User: The target is a DUF2508 domain-containing protein.

Target sequence: MFFRKRGKLRKEESDRLLRSIESMKERLDNEKHYVSHSVDPSDDVLARMRATESAYTFLLREARTQKMRQNKLVR

Starting antibody Fv, numbered sequentially along each chain: VH: QVQLVQSGAEVKKPGSSVKVSCKASGGSFKYLVFSWVRQAPGQGLEYLGEVIPSYDFTNYNKKFKGRVTITADKSTSTAYMELSSLRSEDTAVYYCARDEIFKGPDEPDDLYWGQGTMVTVSS VL: DVVMTQSPLSLPVTLGQPASISCRSSQSLEEKYGNIYLNWFQQRPGQSPRRLIYKLSNRASGVPDRFSGSGSGTDFTLKISRVEAEDVGVYYCMQDQYEPYTFGQGTKLEIK

Predicted complex (target, then binder):
Amino acid sequence: MFFRKRGKLRKEESDRLLRSIESMKERLDNEKHYVSHSVDPSDDVLARMRATESAYTFLLREARTQKMRQNKLVR
Amino acid sequence: QVQLVQSGAEVKKPGSSVKVSCKASGGSFKYLVFSWVRQAPGQGLEYLGEVIPSYDFTNYNKKFKGRVTITADKSTSTAYMELSSLRSEDTAVYYCARDEIFKGPDEPDDLYWGQGTMVTVSS
Amino acid sequence: DVVMTQSPLSLPVTLGQPASISCRSSQSLEEKYGNIYLNWFQQRPGQSPRRLIYKLSNRASGVPDRFSGSGSGTDFTLKISRVEAEDVGVYYCMQDQYEPYTFGQGTKLEIK
């Protein structure tokens, strides 16, 4: 019982982590696209992009360390 | 069948750079992780870093930060490791290994290795 | 960095007998869900490394069941219940919980 419950909680946490990674990737891609098509992006825009990239990098390191599994087959 | 094929052996002079390639074939490429490990002659294994091409993510062993650059080309499923400012101590076999950052629910957690690339740094 | 220390460094074994290799980490490898990210690799002479065990005790695909991993906290063991000629090589423990990932110094298994 205990191991099955821990396994379910870890799987749910893994799915949330994957969703967060993909959300952050989309946000980062959008911010990079805006910056690459701007003549002179503001310091606030660049700072936001760097913050998004830092959060994204953090989430990827968590997924890599934890050897995450997901419910859907994405290959 | 997943396979990794590395570029051929290289002989380099101190102070120069080397770039080793690792091409993956078979399997899925979306969540690929390419890792680099080296082994000096008669010595153990040492982790250099990794790249996740689909996410433009790299991670380096800080011992090699500033000298190692790891890149990838998603279109060819190829990772590259470049080591600069070569020294005789960098003489080693360089291995790439393939993993995935996310796996399917029933997918085995297997790690695949390239054949190794001997890099010799000599005067 | 997490230091991984193996013993013995050289392990002569009689064919058909058991073998045991120890690995100690400089800090606990347990994570918040109770997993232990400790791996064992085999490197046969002239070959690339091959993962035998991942996440403490899980055998990789195609690894015979005579190989088993165990341990807790900072102390880990690889056991071979009956050594075969094909088991000759160097064995490495490796942790992939903390960056940078680190290997033990290796244990050379030989048939005596």
């Amino acid at each position: 019982m205990f191991f099955r419950k821990r396994g379910k909680l870890r799987k749910e946490e893994s799915d949330r982590l994957l969703r967060s990674i993909e959300s952050m990737k989309e946000r980062l891609d959008n911010e990079k696209h805006y910056v690459s098509h701007s003549v002179d992006p503001s310091d606030d825009v660049l700072a936001r992009m760097r913050a998004t990239e830092s959060a994204y990098t953090f989430l990827l390191r968590e997924a890599r360390t934890q050897k995450m599994r997901q419910n859907k087959l994405v290959r | 069948q997943v396979q990794l094929v590395q570029s051929g052996a290289e002989v380099k002079k101190p102070g120069s750079s080397v770039k080793v390639s690792c091409k993956a074939s078979g399997g899925s490429f979306k969540y690929l992780v390419f890792s680099w490990v080296r082994q000096a002659p008669g010595q153990g294994l040492e982790y250099l870093g990794e790249v996740i091409p689909s996410y433009d993510f790299t991670n380096y062993n800080k011992k090699f930060k500033g000298r190692v650059t790891i890149t990838a080309d998603k279109s060819t499923s190829t990772a590259y490791m470049e080591l600069s400012s070569l020294r005789s101590e960098d003489t080693a076999v360089y291995y790439c290994a393939r993993d995935e950052i996310f796996k399917g629910p029933d997918e085995p957690d297997d790690l695949y290795w390239g054949q190794g690339t001997m890099v010799t740094v000599s005067s | 960095d997490v230091v991984m220390t193996q013993s013995p460094l050289s392990l002569p074994v009689t064919l058909g007998q058991p073998a045991s290799i120890s690995c100690r980490s400089s800090q606990s490898l347990e994570e918040k869900y109770g997993n232990i990210y400790l791996n064992w690799f085999q490197q046969r002479p002239g070959q690339s490394p091959r993962r035998l065990i991942y996440k403490l005790s899980n055998r990789a695909s195609g690894v015979p069941d005579r190989f088993s991993g165990s341990g807790s906290g900072t102390d880990f063991t690889l056991k071979i219940s009956r050594v075969e000629a094909e088991d000759v090589g160097v064995y490495y423990c490796m942790q992939d919980q903390y960056e940078p990932y680190t290997f033990g110094q290796g244990t050379k298994l030989e048939i005596k």

All structures and binding effects here are computed predictions, not measurements.

The first variant is H:Tyr31Leu, in CDR-H1 of the antibody's heavy chain, where the tyrosine rests against target Gln70 and Val74. How does it affect the thermodynamic favourability of binding?

Advisor: It is predicted to go down, so the starting sequence remains the working design. No reliable bound structure emerges. Leucine may be a poor substitute for the broad aromatic ring.

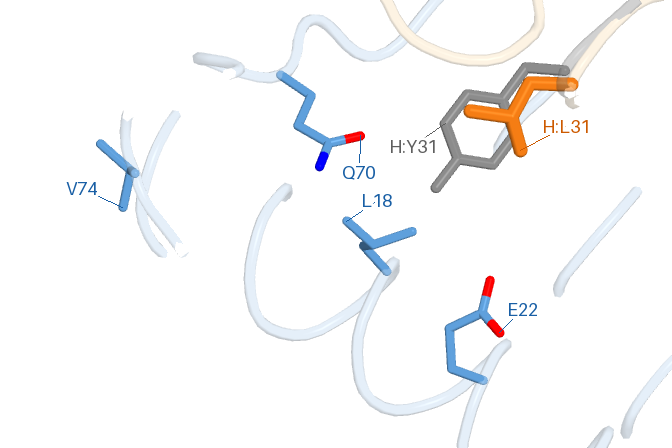
H:Tyr31Leu near target Gln70 and Val74, with the old side chain gray, the new one orange and target residues blue. Only one of the repeated predictions is pictured each time, with dashes for its possible hydrogen bonds; the text goes by what most predictions agree on, which may be fewer bonds.

User: H:Phe57 in CDR-H2 touches target Thr57, Leu60 and Arg61, while H:Phe102 in CDR-H3 sits among target Leu18, Ile21, Ala63, Met68 and Gln70. Is H:Phe57Tyr with H:Phe102Glu an upgrade?

Advisor: No, a predicted downgrade, with no dependable placement on the target. Putting a charge in the largely hydrophobic patch around H:Phe102 is probably costly, though neither swap is isolated.

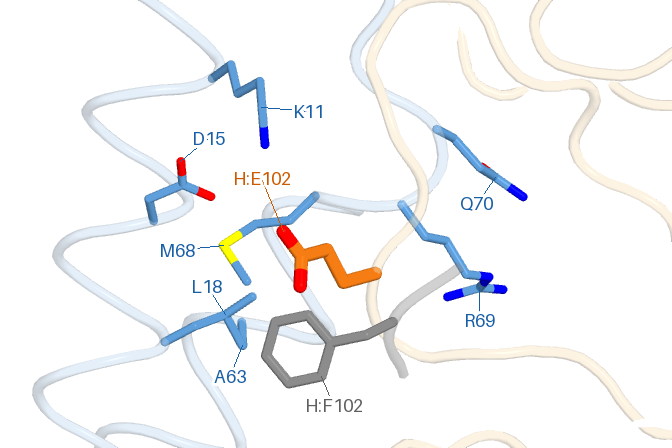
H:Phe102Glu near target Leu18, Ala63, Met68 and Gln70.

User: Next, H:Tyr31Phe, beside target Gln70 and Val74, comes with L:Tyr101Glu in the light chain's CDR-L3, where the tyrosine grazes target Arg64 and Thr65. Does this impair binding?

Advisor: Yes, modelled binding is impaired. The new contacts are too uncertain to read, so the lost hydroxyl, the new acid or both could be responsible.

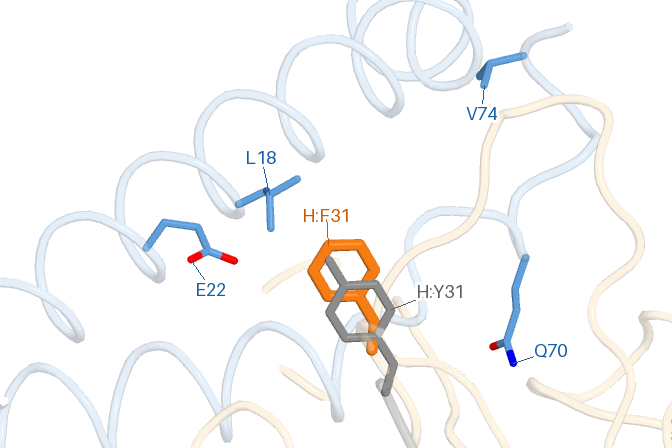
H:Tyr31Phe near target Leu18, Gln70 and Val74.

User: How does H:Phe57Glu alone, replacing the ring against target Thr57, Leu60 and Arg61, affect the favourability of binding?

Advisor: It goes down in the prediction, and the binding geometry is uncertain. Despite the nearby arginine, glutamate may cover target Leu60 poorly.

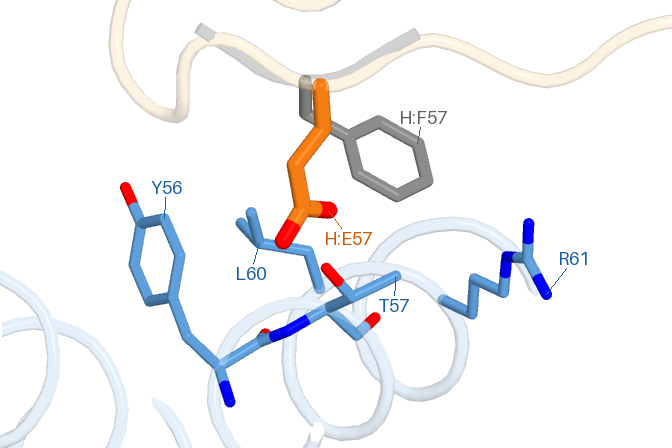
H:Phe57Glu, overlaid on the earlier design's pose, near target Thr57, Leu60 and Arg61.

User: L:Tyr37 in CDR-L1 hydrogen-bonds to target Arg10 and the Gln66 backbone, and lies against Gln66 and Lys67. Is L:Tyr37Leu an upgrade?

Advisor: Yes, a large predicted upgrade, and it becomes the working design. Leucine meets target Thr65 instead. Elsewhere, H:Tyr31 and H:Phe102 gain contact with target Leu73, and H:Tyr31 hydrogen-bonds to the target's Val74 backbone. The smaller side chain may let the target's tail settle differently against the heavy chain.

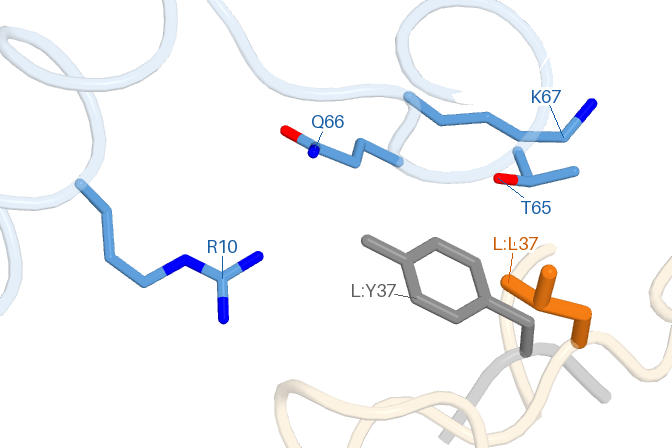
L:Tyr37Leu near target Arg10, Thr65, Gln66 and Lys67.

User: L:Glu31 now only brushes target Arg10, and L:Leu37 touches target Thr65. Does L:Glu31Gln with the reversal L:Leu37Tyr impair binding?

Advisor: No; predicted binding is left about intact, and the working design stays. L:Gln31 grazes target Gln66, and the tyrosine regains its contacts with target Gln66 and Lys67, while L:Tyr33 loses target Glu13 and Gln66. Leucine thus seems dispensable alongside L:Gln31, for reasons the contacts don't reveal.

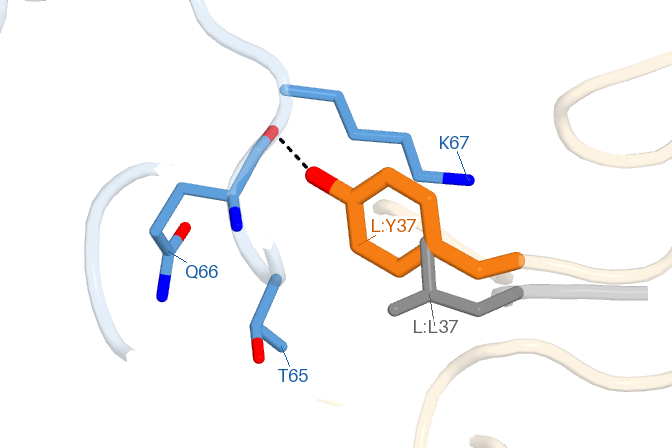
L:Leu37Tyr near target Thr65, Gln66 and Lys67.

User: H:Lys30 skims target Val74 and Arg75, and H:Glu50 in CDR-H2 forms a salt bridge with target Arg64. How do H:Lys30Phe and H:Glu50Tyr affect the favourability of binding?

Advisor: It is computed to go down. H:Phe30 reaches target Leu73, and H:Tyr50 still touches target Arg64 but cannot balance its charge. That loss may outweigh a new hydrogen bond from H:Ser35 to the arginine, though contacts along the target's tail also shift.

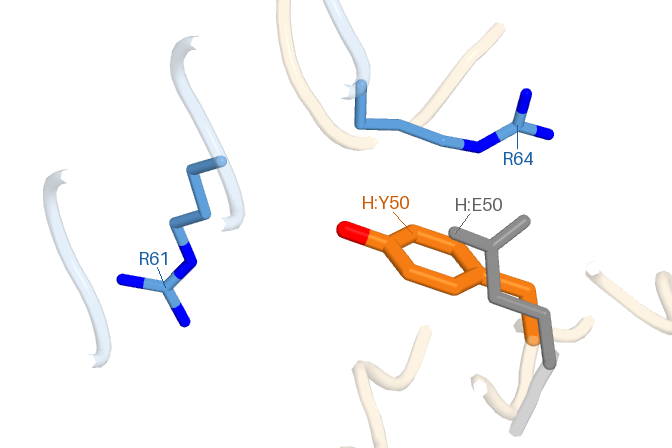
H:Glu50Tyr near target Arg61 and Arg64.

User: The backbone of H:Gly104 in CDR-H3 hydrogen-bonds to target Arg69. Is H:Gly104Phe an upgrade?

Advisor: No, a large predicted downgrade, without a trustworthy complex. A bulky ring may crowd the target's tail or disfavour a loop shape that glycine adopts easily.

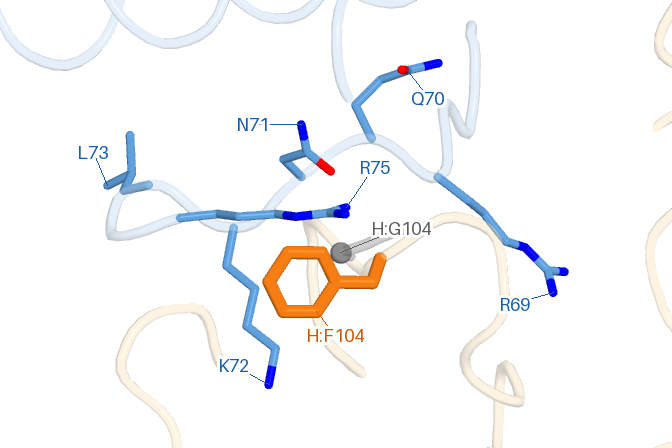
H:Gly104Phe near target Arg69, Gln70 and Leu73.

User: H:Glu100 forms a salt bridge with target Arg75, while H:Lys103 lies along target Arg69 and pairs backbones with Gln70. Do H:Glu100Ser and H:Lys103Leu impair binding?

Advisor: No, they improve predicted binding, and both enter the working design. H:Ser100 hardly contacts the target. H:Leu103 keeps the lysine's contacts, adding packing against target Lys67 and a backbone hydrogen bond with Met68. H:Lys30 gains a salt bridge to target Glu22, though some contacts with target Leu73 go. An uncharged side chain plausibly suits this positive stretch better, but the credit cannot be divided.

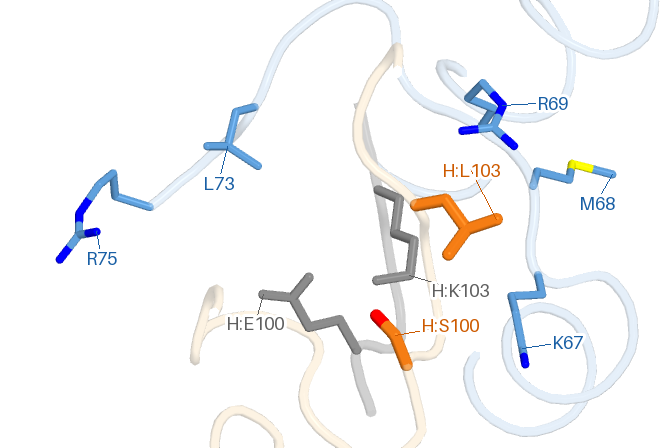
H:Lys103Leu and H:Glu100Ser near target Lys67, Met68, Arg69 and Arg75.

User: H:Leu103Lys restores the lysine along target Lys67 to Gln70, and H:Glu107Asp shortens a residue whose backbone bonds to target Arg69. How does the pair affect the favourability of binding?

Advisor: It is expected to go down. H:Asp107 adds a salt bridge to target Arg75, but H:Lys103 loses target Lys67 and Met68. The bridges from H:Asp99 to target Arg64 and from H:Lys30 to target Glu22 also vanish. This fits a preference for H:Leu103 without proving it.

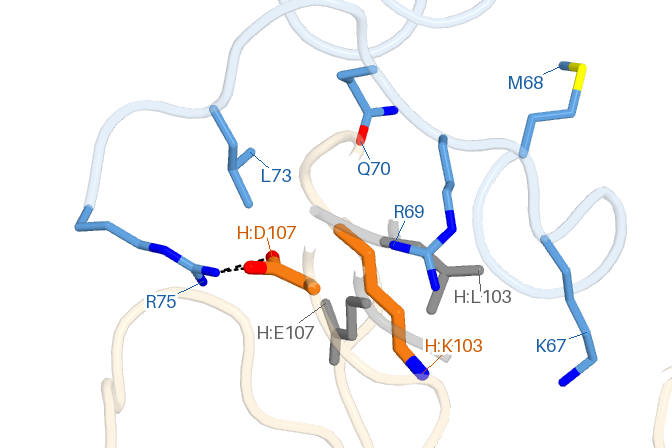
H:Leu103Lys and H:Glu107Asp near target Lys67, Arg69 and Arg75.

User: H:Tyr31 now touches target Leu18 and Val74, and H:Phe57 still covers target Thr57, Leu60 and Arg61. Is H:Tyr31Phe with H:Phe57Lys an upgrade?

Advisor: Yes, a predicted upgrade, and the working design takes both. H:Phe31 keeps those contacts and adds target Gln70. H:Lys57 leaves target Arg61 but holds Thr57 and Leu60, presumably through its hydrocarbon stem. The earlier setback involving H:Tyr31Phe may therefore reflect its partner, L:Tyr101Glu, or the different background.

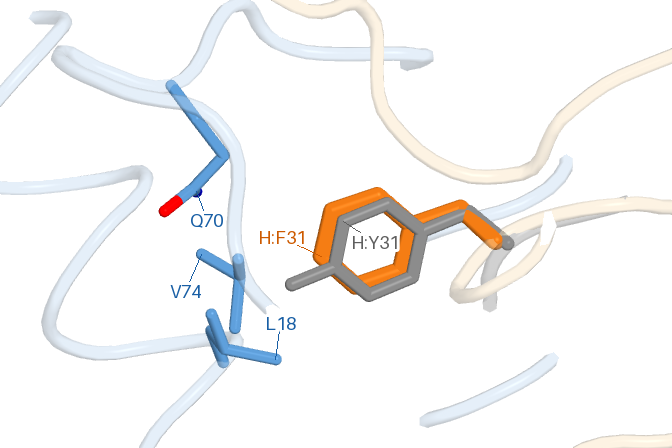
H:Tyr31Phe among target Leu18, Gln70 and Val74.

User: H:Pro105 nestles against target Asn71, Lys72 and Leu73, while L:Tyr101 just reaches target Arg61 and Arg64. Do H:Pro105Ile and L:Tyr101Val impair binding?

Advisor: Yes, predicted binding is severely impaired, and no clear arrangement is found. Proline may brace CDR-H3, and the tyrosine may support neighbouring loops despite its slight target contact.

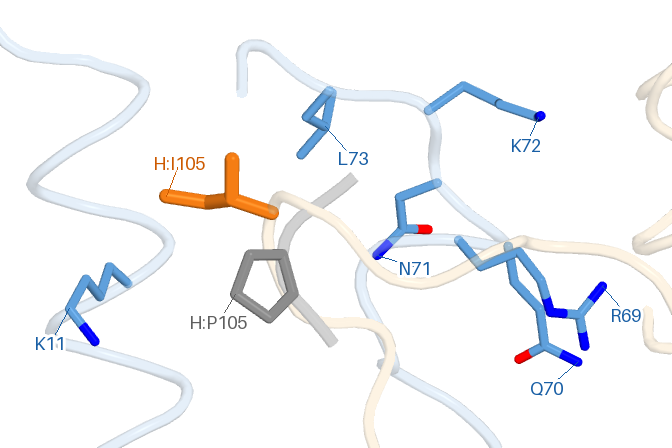
H:Pro105Ile near target Asn71, Lys72 and Leu73.

User: H:Glu50 pairs with target Arg64. H:Tyr55 lies against target Ile21, Lys25 and Leu60, with hydrogen bonds to Glu22 and Tyr56. How do H:Glu50Leu and H:Tyr55Leu affect the favourability of binding?

Advisor: It falls steeply in the prediction, leaving no reliable contacts to inspect. Leucines can replace neither the salt bridge nor the tyrosine's ring and hydroxyl, so CDR-H2 may lose its anchors.

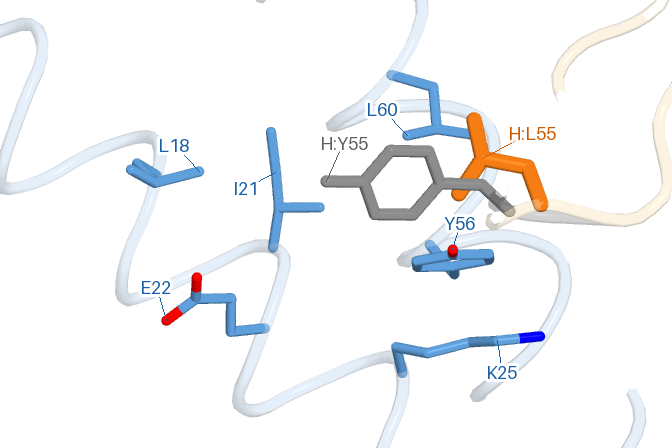
H:Tyr55Leu near target Ile21, Glu22, Lys25, Tyr56 and Leu60.

User: H:Leu103 runs along target Lys67 to Gln70, and the H:Gly104 backbone bonds to target Arg69. Is H:Leu103Tyr with H:Gly104Gln an upgrade?

Advisor: No, a modelled downgrade. Those contacts survive, and H:Gln104 even adds target Leu73 and Val74, but H:Asp99 loses its salt bridge to target Arg64. Extra contact with the tail may come at the expense of the central charge pairing.

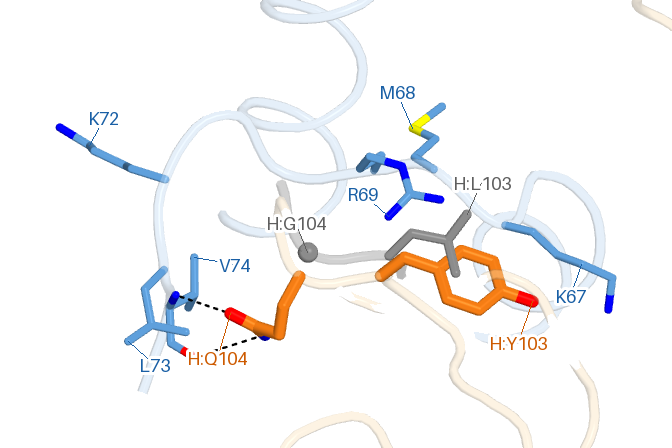
H:Leu103Tyr and H:Gly104Gln near target Lys67, Arg69, Leu73 and Val74.

User: H:Ser54 lightly touches target Lys25, and H:Ile101 sits against target Ala63 and Arg64. Do H:Ser54Asn and H:Ile101Phe impair binding?

Advisor: Yes, binding is predicted to suffer. H:Asn54 stays peripheral, and H:Phe101 additionally reaches target Leu60. However, H:Asp99, H:Phe102 and H:Pro105 lose packing against target Arg64, Ile21 and Leu73, respectively. The larger ring may displace its own loop.

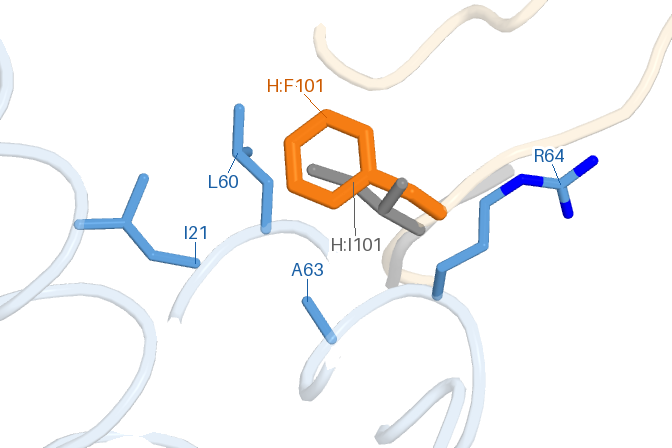
H:Ile101Phe near target Ile21, Leu60, Ala63 and Arg64.

User: H:Lys57 contacts target Thr57 and Leu60, while H:Ser100 scarcely meets target Arg64 and Lys67. How do H:Lys57Phe and H:Ser100Leu affect the favourability of binding?

Advisor: It is essentially unaffected in the prediction, so the working design stands. H:Phe57 regains target Arg61, and H:Leu100 remains marginal. Both positions seem fairly tolerant, hinting that H:Phe31 matters more than H:Lys57 in their joint gain.

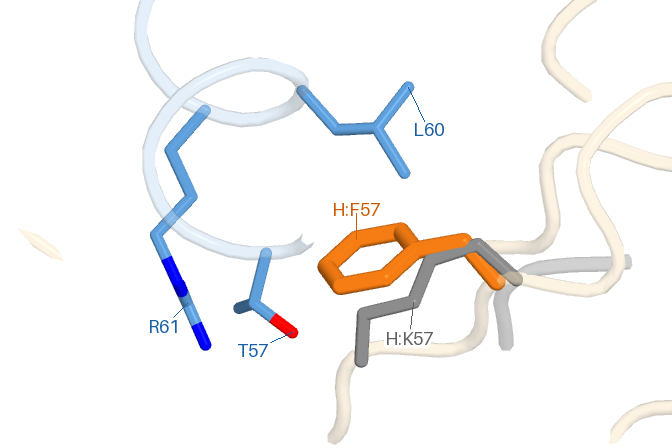
H:Lys57Phe near target Thr57, Leu60 and Arg61.

User: H:Lys30 bridges to target Glu22 and touches Val74 and Arg75, while H:Val33 leans on target Arg64. Is H:Lys30Asp with H:Val33Glu an upgrade?

Advisor: No, a large predicted downgrade, with the complex left unresolved. Aspartate may repel target Glu22, and glutamate may crowd the acids already around target Arg64.

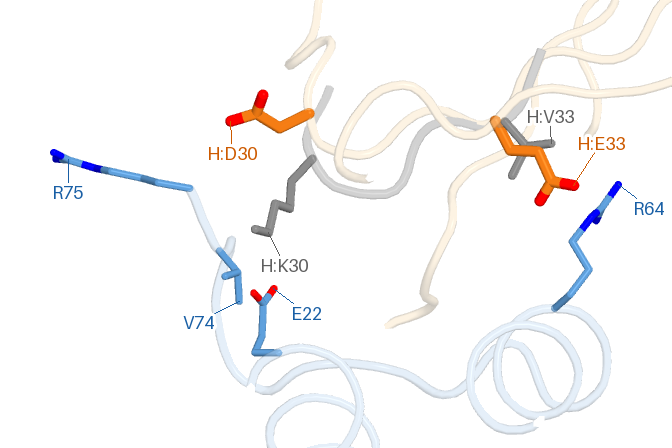
H:Lys30Asp and H:Val33Glu, overlaid on the earlier design's pose, near target Glu22, Arg64, Val74 and Arg75.

User: Which design is best overall, and what does this target want?

Advisor: The best carries L:Tyr37Leu, H:Glu100Ser, H:Lys103Leu, H:Tyr31Phe and H:Phe57Lys. It is predicted to bind far better than the start, with moderate confidence in the modelled interface.

Final sequence: VH: QVQLVQSGAEVKKPGSSVKVSCKASGGSFKFLVFSWVRQAPGQGLEYLGEVIPSYDKTNYNKKFKGRVTITADKSTSTAYMELSSLRSEDTAVYYCARDSIFLGPDEPDDLYWGQGTMVTVSS VL: DVVMTQSPLSLPVTLGQPASISCRSSQSLEEKYGNILLNWFQQRPGQSPRRLIYKLSNRASGVPDRFSGSGSGTDFTLKISRVEAEDVGVYYCMQDQYEPYTFGQGTKLEIK

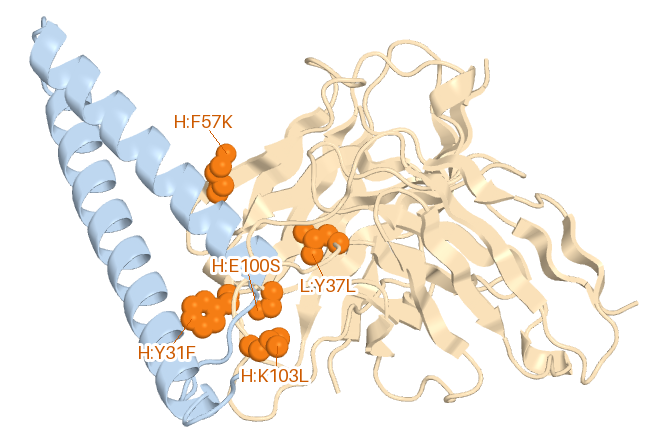
The final complex, with the target pale blue, the binder pale orange and side chains that differ from the start as orange spheres.

The predictions favour an interface carried mainly by the heavy chain, though much of the evidence comes from paired swaps. Aromatic rings at H:31, H:55 and H:102 cover hydrophobic surface around target Leu18, Ile21, Leu60 and Met68. The acids H:Glu50 and H:Asp99 pair with target Arg64, flanked by the compact, nonpolar H:Val33 and H:Ile101, while H:Lys30 complements target Glu22.

Along the target's tail, they favour leucine at H:103 with its backbone hydrogen bonds intact, followed by glycine and proline. Leucine at L:37 gives the only gain traced to a single swap, although tyrosine does about as well alongside L:Gln31. H:57 accepts phenylalanine or lysine, and H:100 serine or leucine.

They disfavour adding acids simply because the target is rich in positive charge: variants with new acids at H:30, H:33, H:57, H:102 or L:101 all fare worse. They also argue against extra bulk at H:101 or H:104, replacing L:Tyr101, and gaining peripheral contacts while giving up a salt bridge to target Arg64.